Interviewer: The target is a DUF1858 domain-containing protein from Hydrogenothermaceae, possibly a single domain of it, and the binder is a nanobody.

Target sequence: MKKITLQTTIENVLNAYPEAIKFFESKGMYCSTCKGKKHETILYSAVYYGHNPEKFLEELKEFIKKQKSPLKKVK

Starting nanobody: EVQLVESGGGQVETGGSLRLSCQASGSTSDILLIAWFRQRPGKEREFVATIFLDNDALTYGSSVKGRFTISRDNAKSTVYLQMNSLKPEDTAVYYCYAYAPSGVSWGQGTQVTVSS

Computed backbone of the complex, before any changes:
């Protein structure tokens, strides 16, 4: 997984992990609107939408990991 | 362009207090958020605290909540970090951070050392 920090922009996350748009939408963030604010960092966006930035970042990372991992669980 | 200068770092004993200052200059009118980050020895920079400048909303990192307080003085374009009940694990370089639509700015950092 590419390194994602509180200084990473929303645009850079979406460029690397397009699936993250569903995570952002689940947090009340409409990412079609987010692309008009392409320089917004995870820190600023989390605070703007009323989320704790540390928890927000960890949840984002876990969401991205789940999207990659399940394909290897063929039963 | 925004310039940020931290001050107030130094050495203090466990349980002690320090107050850091971050003075902003330049194009400061479009700053939306000021934050403190820190970099502990051998670690990545981590979030400490932030203040949202239009409504003074505050958020703290879990390791400092209840011990650190972020505040500001609009007349001096200065943001403070009051650090109480300091622990050795608070030893780090503390960085001021400003977010504006034009981009982010970082200060040079100030060293805080908490001795046992």
């Amino acid at each position: 997984m590419k390194k994602i920090t509180l200084q990473t922009t929303i645009e850079n996350v979406l460029n690397a992990y397009p699936e993250a748009i569903k995570f952002f939408e689940s947090k009340g963030m409409y990412c079609s609107t987010c692309k008009g604010k392409k320089h917004e960092t995870i820190l600023y966006s989390a605070v703007y939408y009323g989320h704790n930035p540390e928890k927000f970042l960890e949840e984002l990372k876990e969401f991205i990991k789940k999207q990659k991992s399940p394909l290897k669980k063929v039963k | 362009e925004v310039q940020l200068v931290e001050s107030g770092g130094g050495q203090v004993e466990t349980g002690g207090s320090l107050r850091l200052s971050c003075q902003a200059s330049g194009s400061t009118s479009d700053i939306l958020l000021i934050a403190w980050f820190r970099q502990r020895p051998g670690k990545e920079r981590e979030f400490v605290a932030t203040i949202f400048l239009d409504n003074d909303a505050l958020t703290y990192g879990s390791s400092v909540k209840g011990r650190f307080t972020i505040s500001r003085d609009n007349a001096k374009s200065t943001v403070y970090l009051q650090m109480n009940s300091l622990k050795p694990e608070d030893t780090a370089v503390y960085y001021c951070y400003a977010y504006a639509p034009s981009g982010v700015s970082w200060g040079q950092g100030t060293q805080v050392t908490v001795s046992s």

Where do they meet?

Designer: Numbering each chain sequentially, the target site includes helical Leu43, Tyr44, Val47, Tyr48, Pro53 and Glu54, with Lys3, Leu6, Gln7, His39, Glu40, Thr41 and Asn52 in loops. Every structure, gain, loss and neutral result here is a computational estimate, not a measurement.

Interviewer: With that nanobody as the template, what about alanine 35 to proline plus threonine 59 to valine?

Designer: A predicted loss. Originally, Ala35 in CDR1 grazes target Leu43, and Thr59 in CDR2 rests against target Asn52 and Pro53. The variant cannot be placed reliably, and neither substitution can be blamed alone.

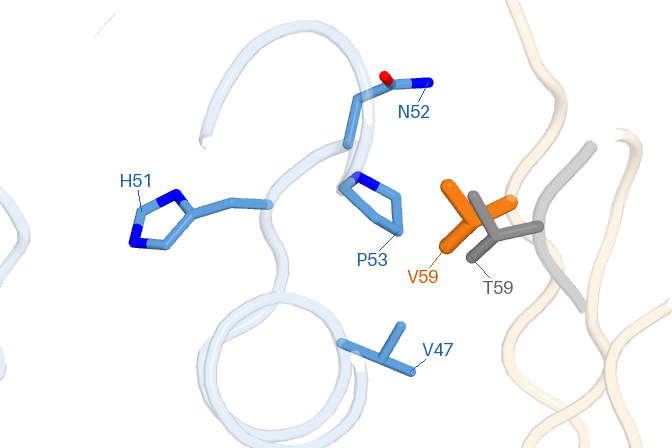
Threonine 59 to valine near target Val47, Asn52 and Pro53, with the old side chain gray, the new orange and the target blue. Dashes in these pictures mark polar contacts in a single prediction; the text goes by what most predictions agree on, which may be fewer bonds.

Interviewer: And tyrosine 97 to leucine?

Designer: That gives a predicted loss. Tyr97 in CDR3 lies against target Leu43, and the variant's placement is uncertain. A shorter side chain may cover that hydrophobic residue less well.

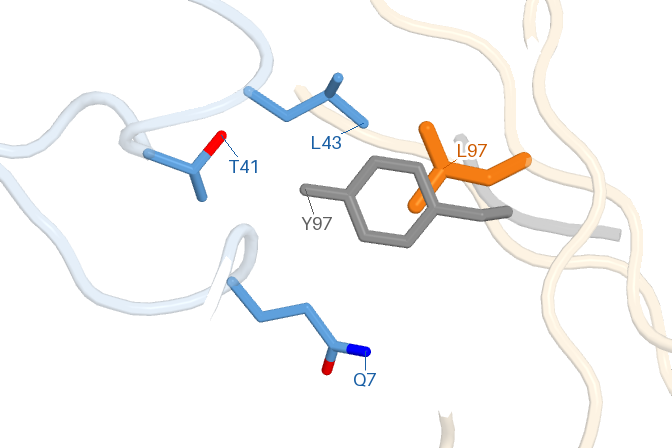
Tyrosine 97 to leucine, with target Gln7, Thr41 and Leu43.

Interviewer: What does leucine 33 to tyrosine do?

Designer: The prediction is a loss. Leu33 in CDR1 nestles against target Leu43, Tyr44 and Val47. No dependable arrangement emerges with tyrosine, whose ring may be too bulky there.

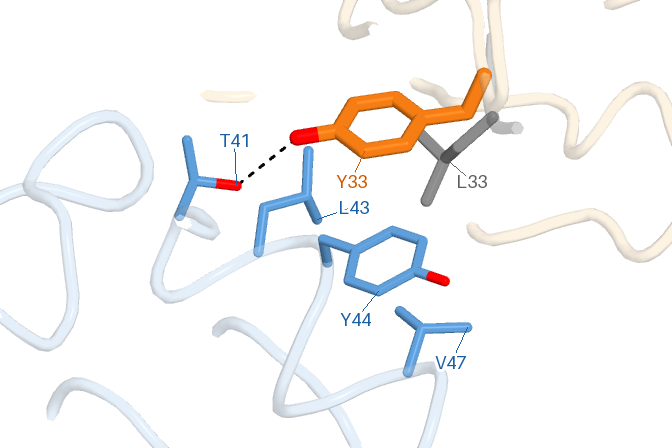
Leucine 33 to tyrosine, with target Leu43, Tyr44 and Val47.

Interviewer: Threonine 50 to tyrosine?

Designer: Also a predicted loss, so the template stays. Thr50 in CDR2 touches target Val47. A large ring might crowd that contact, but the variant's position is too uncertain to tell.

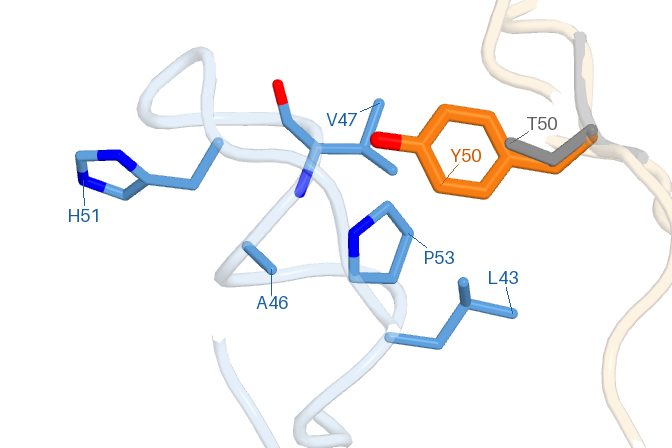
Threonine 50 to tyrosine, overlaid on the template's pose, with target Leu43, Val47 and Pro53.

Interviewer: How about tyrosine 99 to glutamate?

Designer: A predicted gain, and this variant becomes the template. Tyr99 in CDR3 leans on target Glu40, Thr41 and Tyr44. Glutamate still contacts the latter two and adds hydrogen bonds to Thr41's backbone and side chain. Its carboxylate probably suits the donors this target loop offers.

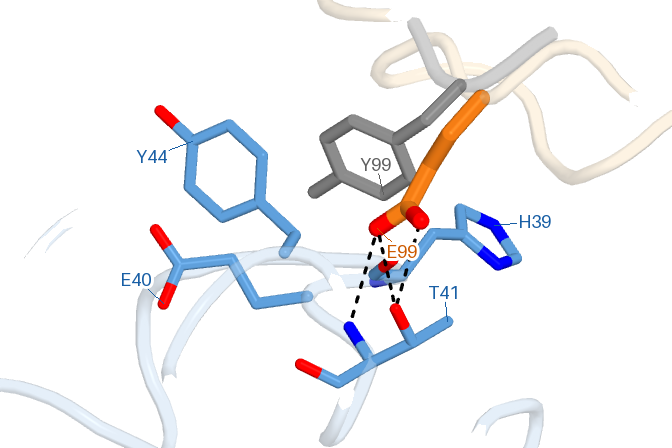
Tyrosine 99 to glutamate, with target Glu40, Thr41 and Tyr44.

Interviewer: Leucine 32 to phenylalanine?

Designer: Essentially no predicted change, so it is not kept. Either side chain at this CDR1 position meets target Tyr44, and the ring finds no new partner.

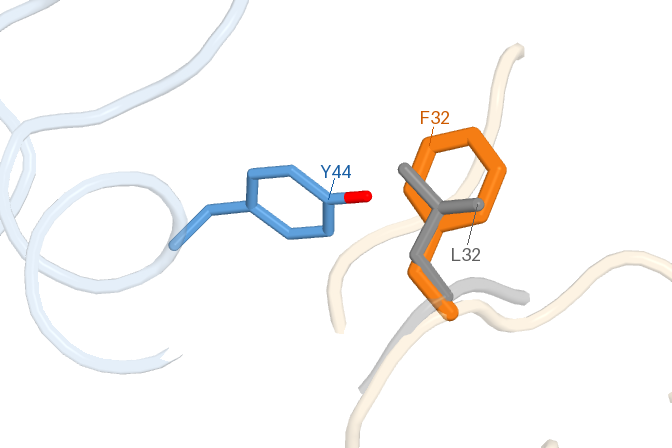
Leucine 32 to phenylalanine, with target Tyr44.

Interviewer: What about serine 102 to threonine?

Designer: It comes out neutral, and serine stays. Neither residue at this CDR3 position contacts the target consistently, so the extra methyl probably has nothing to engage.

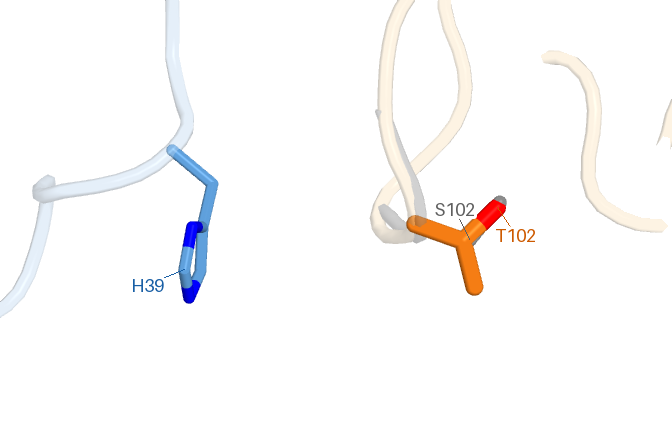
Serine 102 to threonine, with target His39.

Interviewer: And glycine 103 to tyrosine?

Designer: The prediction holds level, leaving the template alone. Glycine here in CDR3 makes no lasting target contact, and neither does the much larger tyrosine.

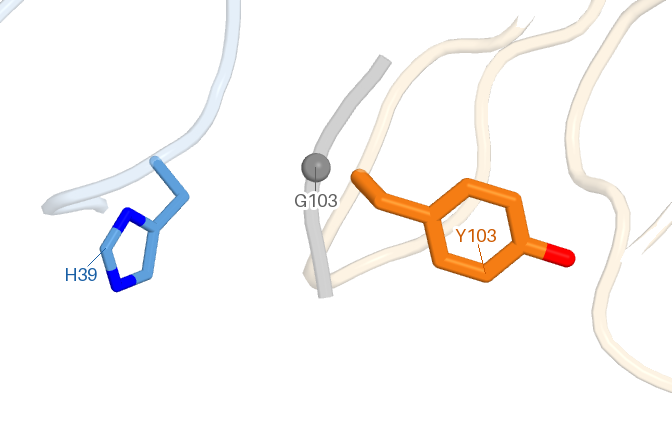
Glycine 103 to tyrosine, with target His39.

Interviewer: How does leucine 32 to tyrosine fare?

Designer: About the same as the template, which stays. Both residues lie against target Tyr44. The binder's neighboring Leu33 loses contact with target Leu43, at no evident cost.

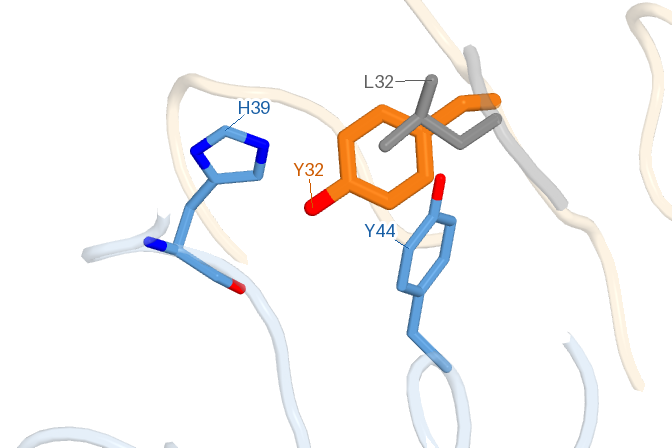
Leucine 32 to tyrosine, with target His39 and Tyr44.

Interviewer: Phenylalanine 52 to leucine?

Designer: This brings a predicted gain and is carried forward. Both side chains, in CDR2, contact target Tyr44, Val47 and Tyr48, while binder Tyr60 gains a backbone hydrogen bond to target Asn52. The smaller leucine may let this region settle better while preserving hydrophobic contact.

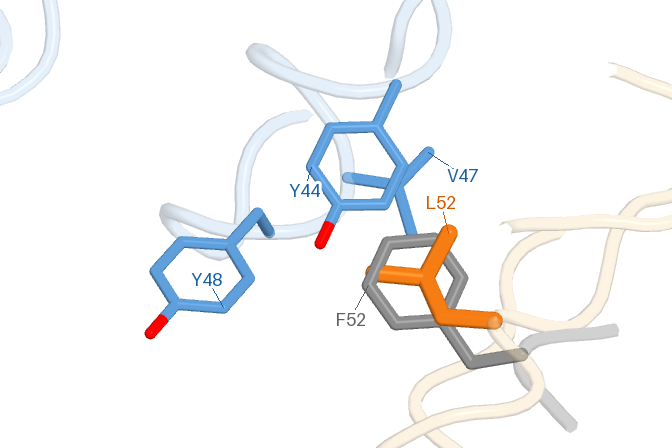
Phenylalanine 52 to leucine, with target Tyr44, Val47 and Tyr48.

Interviewer: What about alanine 57 to serine with threonine 59 to leucine?

Designer: A loss is predicted, so both are dropped. In CDR2, Ala57 brushes target Val47, whereas serine has no steady partner. Position 59 keeps target Pro53 but trades Val47 for Asn52, and binder Tyr60 loses its backbone hydrogen bond. Either substitution could be responsible.

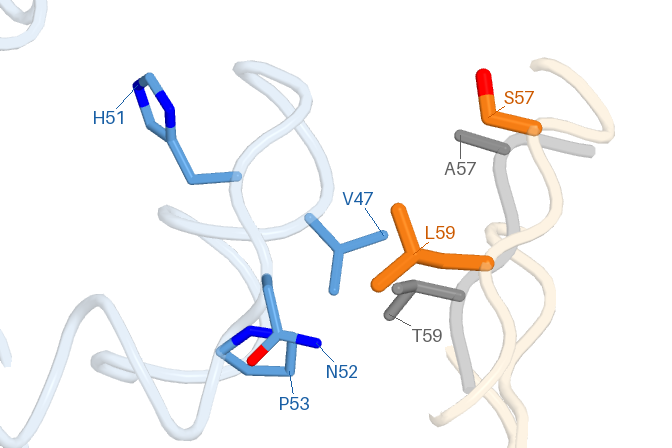
Threonine 59 to leucine and alanine 57 to serine, with target Val47, Asn52 and Pro53.

Interviewer: Leucine 33 to isoleucine?

Designer: Neutral in the prediction, so leucine remains. Isoleucine keeps target Tyr44 and exchanges Leu43 for Val47. Binder Glu99 also regains its hydrogen bond to the target's Thr41 backbone, which comes and goes between models. A similarly sized aliphatic residue seems acceptable where tyrosine is not.

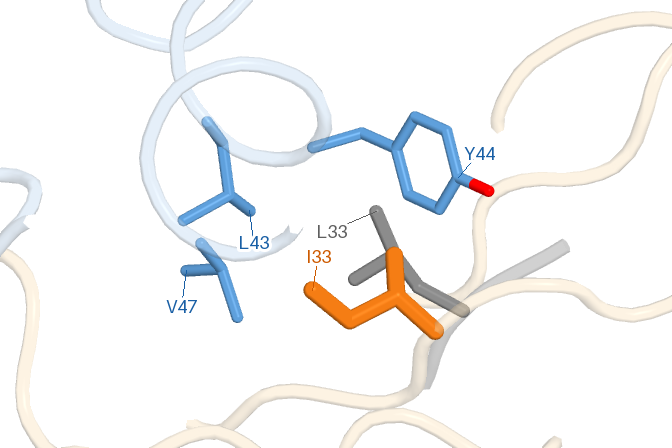
Leucine 33 to isoleucine, with target Leu43, Tyr44 and Val47.

Interviewer: And leucine 32 to tryptophan?

Designer: No appreciable change is predicted, and the template stands. Tryptophan retains target Tyr44 and also reaches Glu40, so broader contact does not necessarily improve a design.

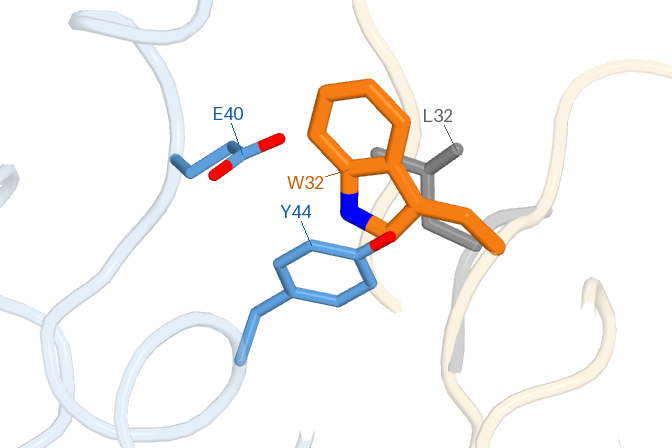
Leucine 32 to tryptophan, with target Glu40 and Tyr44.

Interviewer: Alanine 35 to glutamate together with asparagine 55 to tyrosine?

Designer: A large predicted loss, and neither is kept. In the template, Ala35 only skims target Leu43, as Asn55 in CDR2 does target Tyr48. The variant has no trustworthy placement. Burying a charge beside that leucine could be costly, but the two effects cannot be separated.

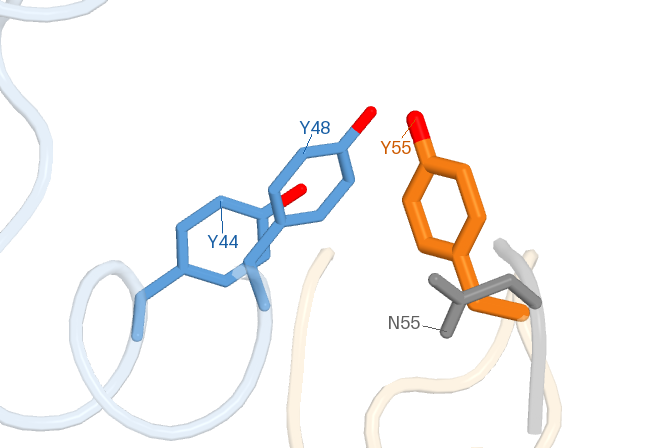
Asparagine 55 to tyrosine, overlaid on the template's pose, with target Tyr44 and Tyr48.

Interviewer: What about aspartate 54 to alanine with alanine 100 to serine?

Designer: The pair yields a predicted gain and becomes the template. Asp54 in CDR2 hydrogen-bonds to target Tyr44, while alanine makes no steady contact, nor does either residue at CDR3 position 100. Binder Glu99 recovers its contact with target Tyr44 and its bond to the Thr41 backbone. However, binder Leu52 loses target Tyr48, and binder Tyr60 loses its bond to target Asn52. These mixed changes do not clearly explain the gain, and neither substitution earns sole credit.

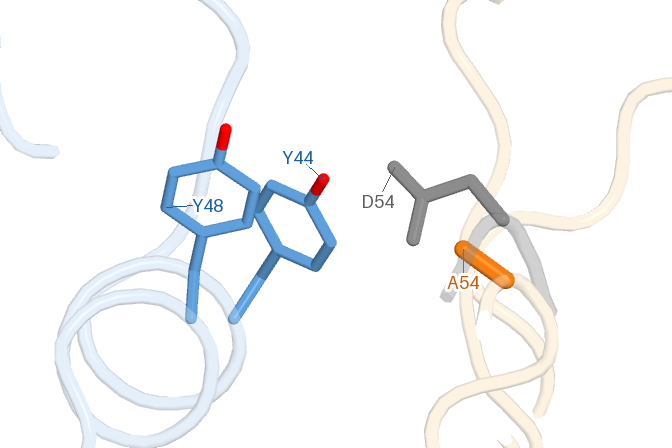
Aspartate 54 to alanine, with target Tyr44 and Tyr48.

Interviewer: Leucine 52 to asparagine?

Designer: That is a predicted loss, so leucine stays. It sits against target Tyr44 and Val47, whereas asparagine scarcely reaches Val47. Though similar in size, a polar amide probably suits this hydrophobic patch poorly.

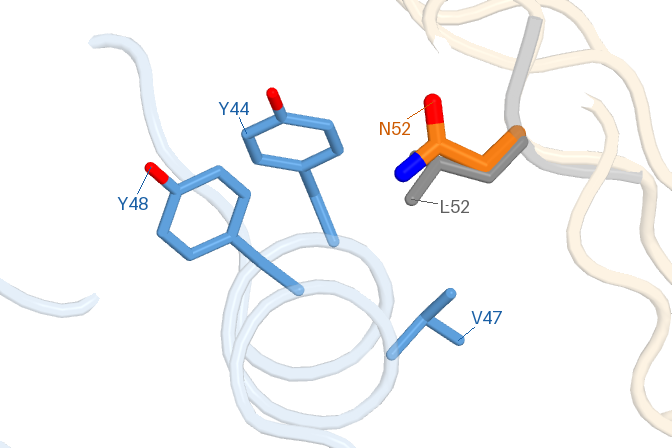
Leucine 52 to asparagine, with target Tyr44, Val47 and Tyr48.

Interviewer: Which design is best overall?

Designer: The one combining tyrosine 99 to glutamate, phenylalanine 52 to leucine, aspartate 54 to alanine and alanine 100 to serine. It shows a large predicted gain over the start, with moderate confidence in its modelled interface.

Final sequence: EVQLVESGGGQVETGGSLRLSCQASGSTSDILLIAWFRQRPGKEREFVATILLANDALTYGSSVKGRFTISRDNAKSTVYLQMNSLKPEDTAVYYCYAESPSGVSWGQGTQVTVSS

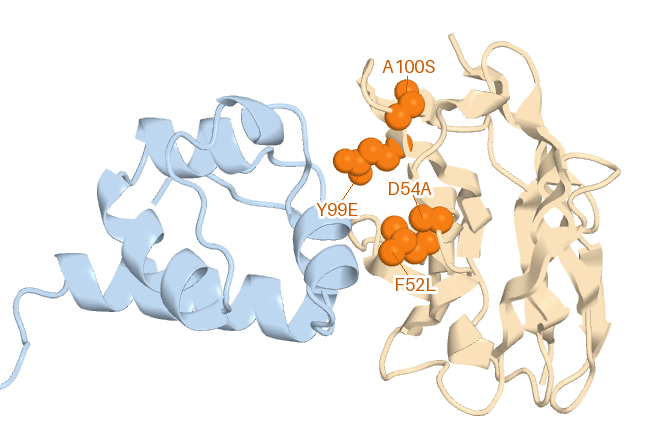
The final complex, with the target pale blue, the binder pale orange and side chains differing from the start as orange spheres.

Interviewer: So what does this target want from a binder?

Designer: The predictions favor hydrophobic cover over target Leu43, Tyr44 and Val47, with a hydrogen-bond acceptor beside Thr41. On the binder, that means leucine or isoleucine at 33, leucine at 52, tyrosine at 97 and glutamate at 99, plus Ala54 and Ser100 as a pair. Position 32 accepts leucine or aromatics alike.

The framework contributes too, although no variant tests these positions. Its Phe37 and Phe47 cover target Leu6 and Leu43, its Trp106 meets target Gln7, its Glu44 forms a salt bridge with target Lys3, and its Ser62 hydrogen-bonds to target Glu54.

In the binder, the predictions disfavor tyrosine at 33 or 50, asparagine at 52 and leucine at 97. They also suggest keeping Ala35 and Thr59, though that evidence comes only from paired substitutions.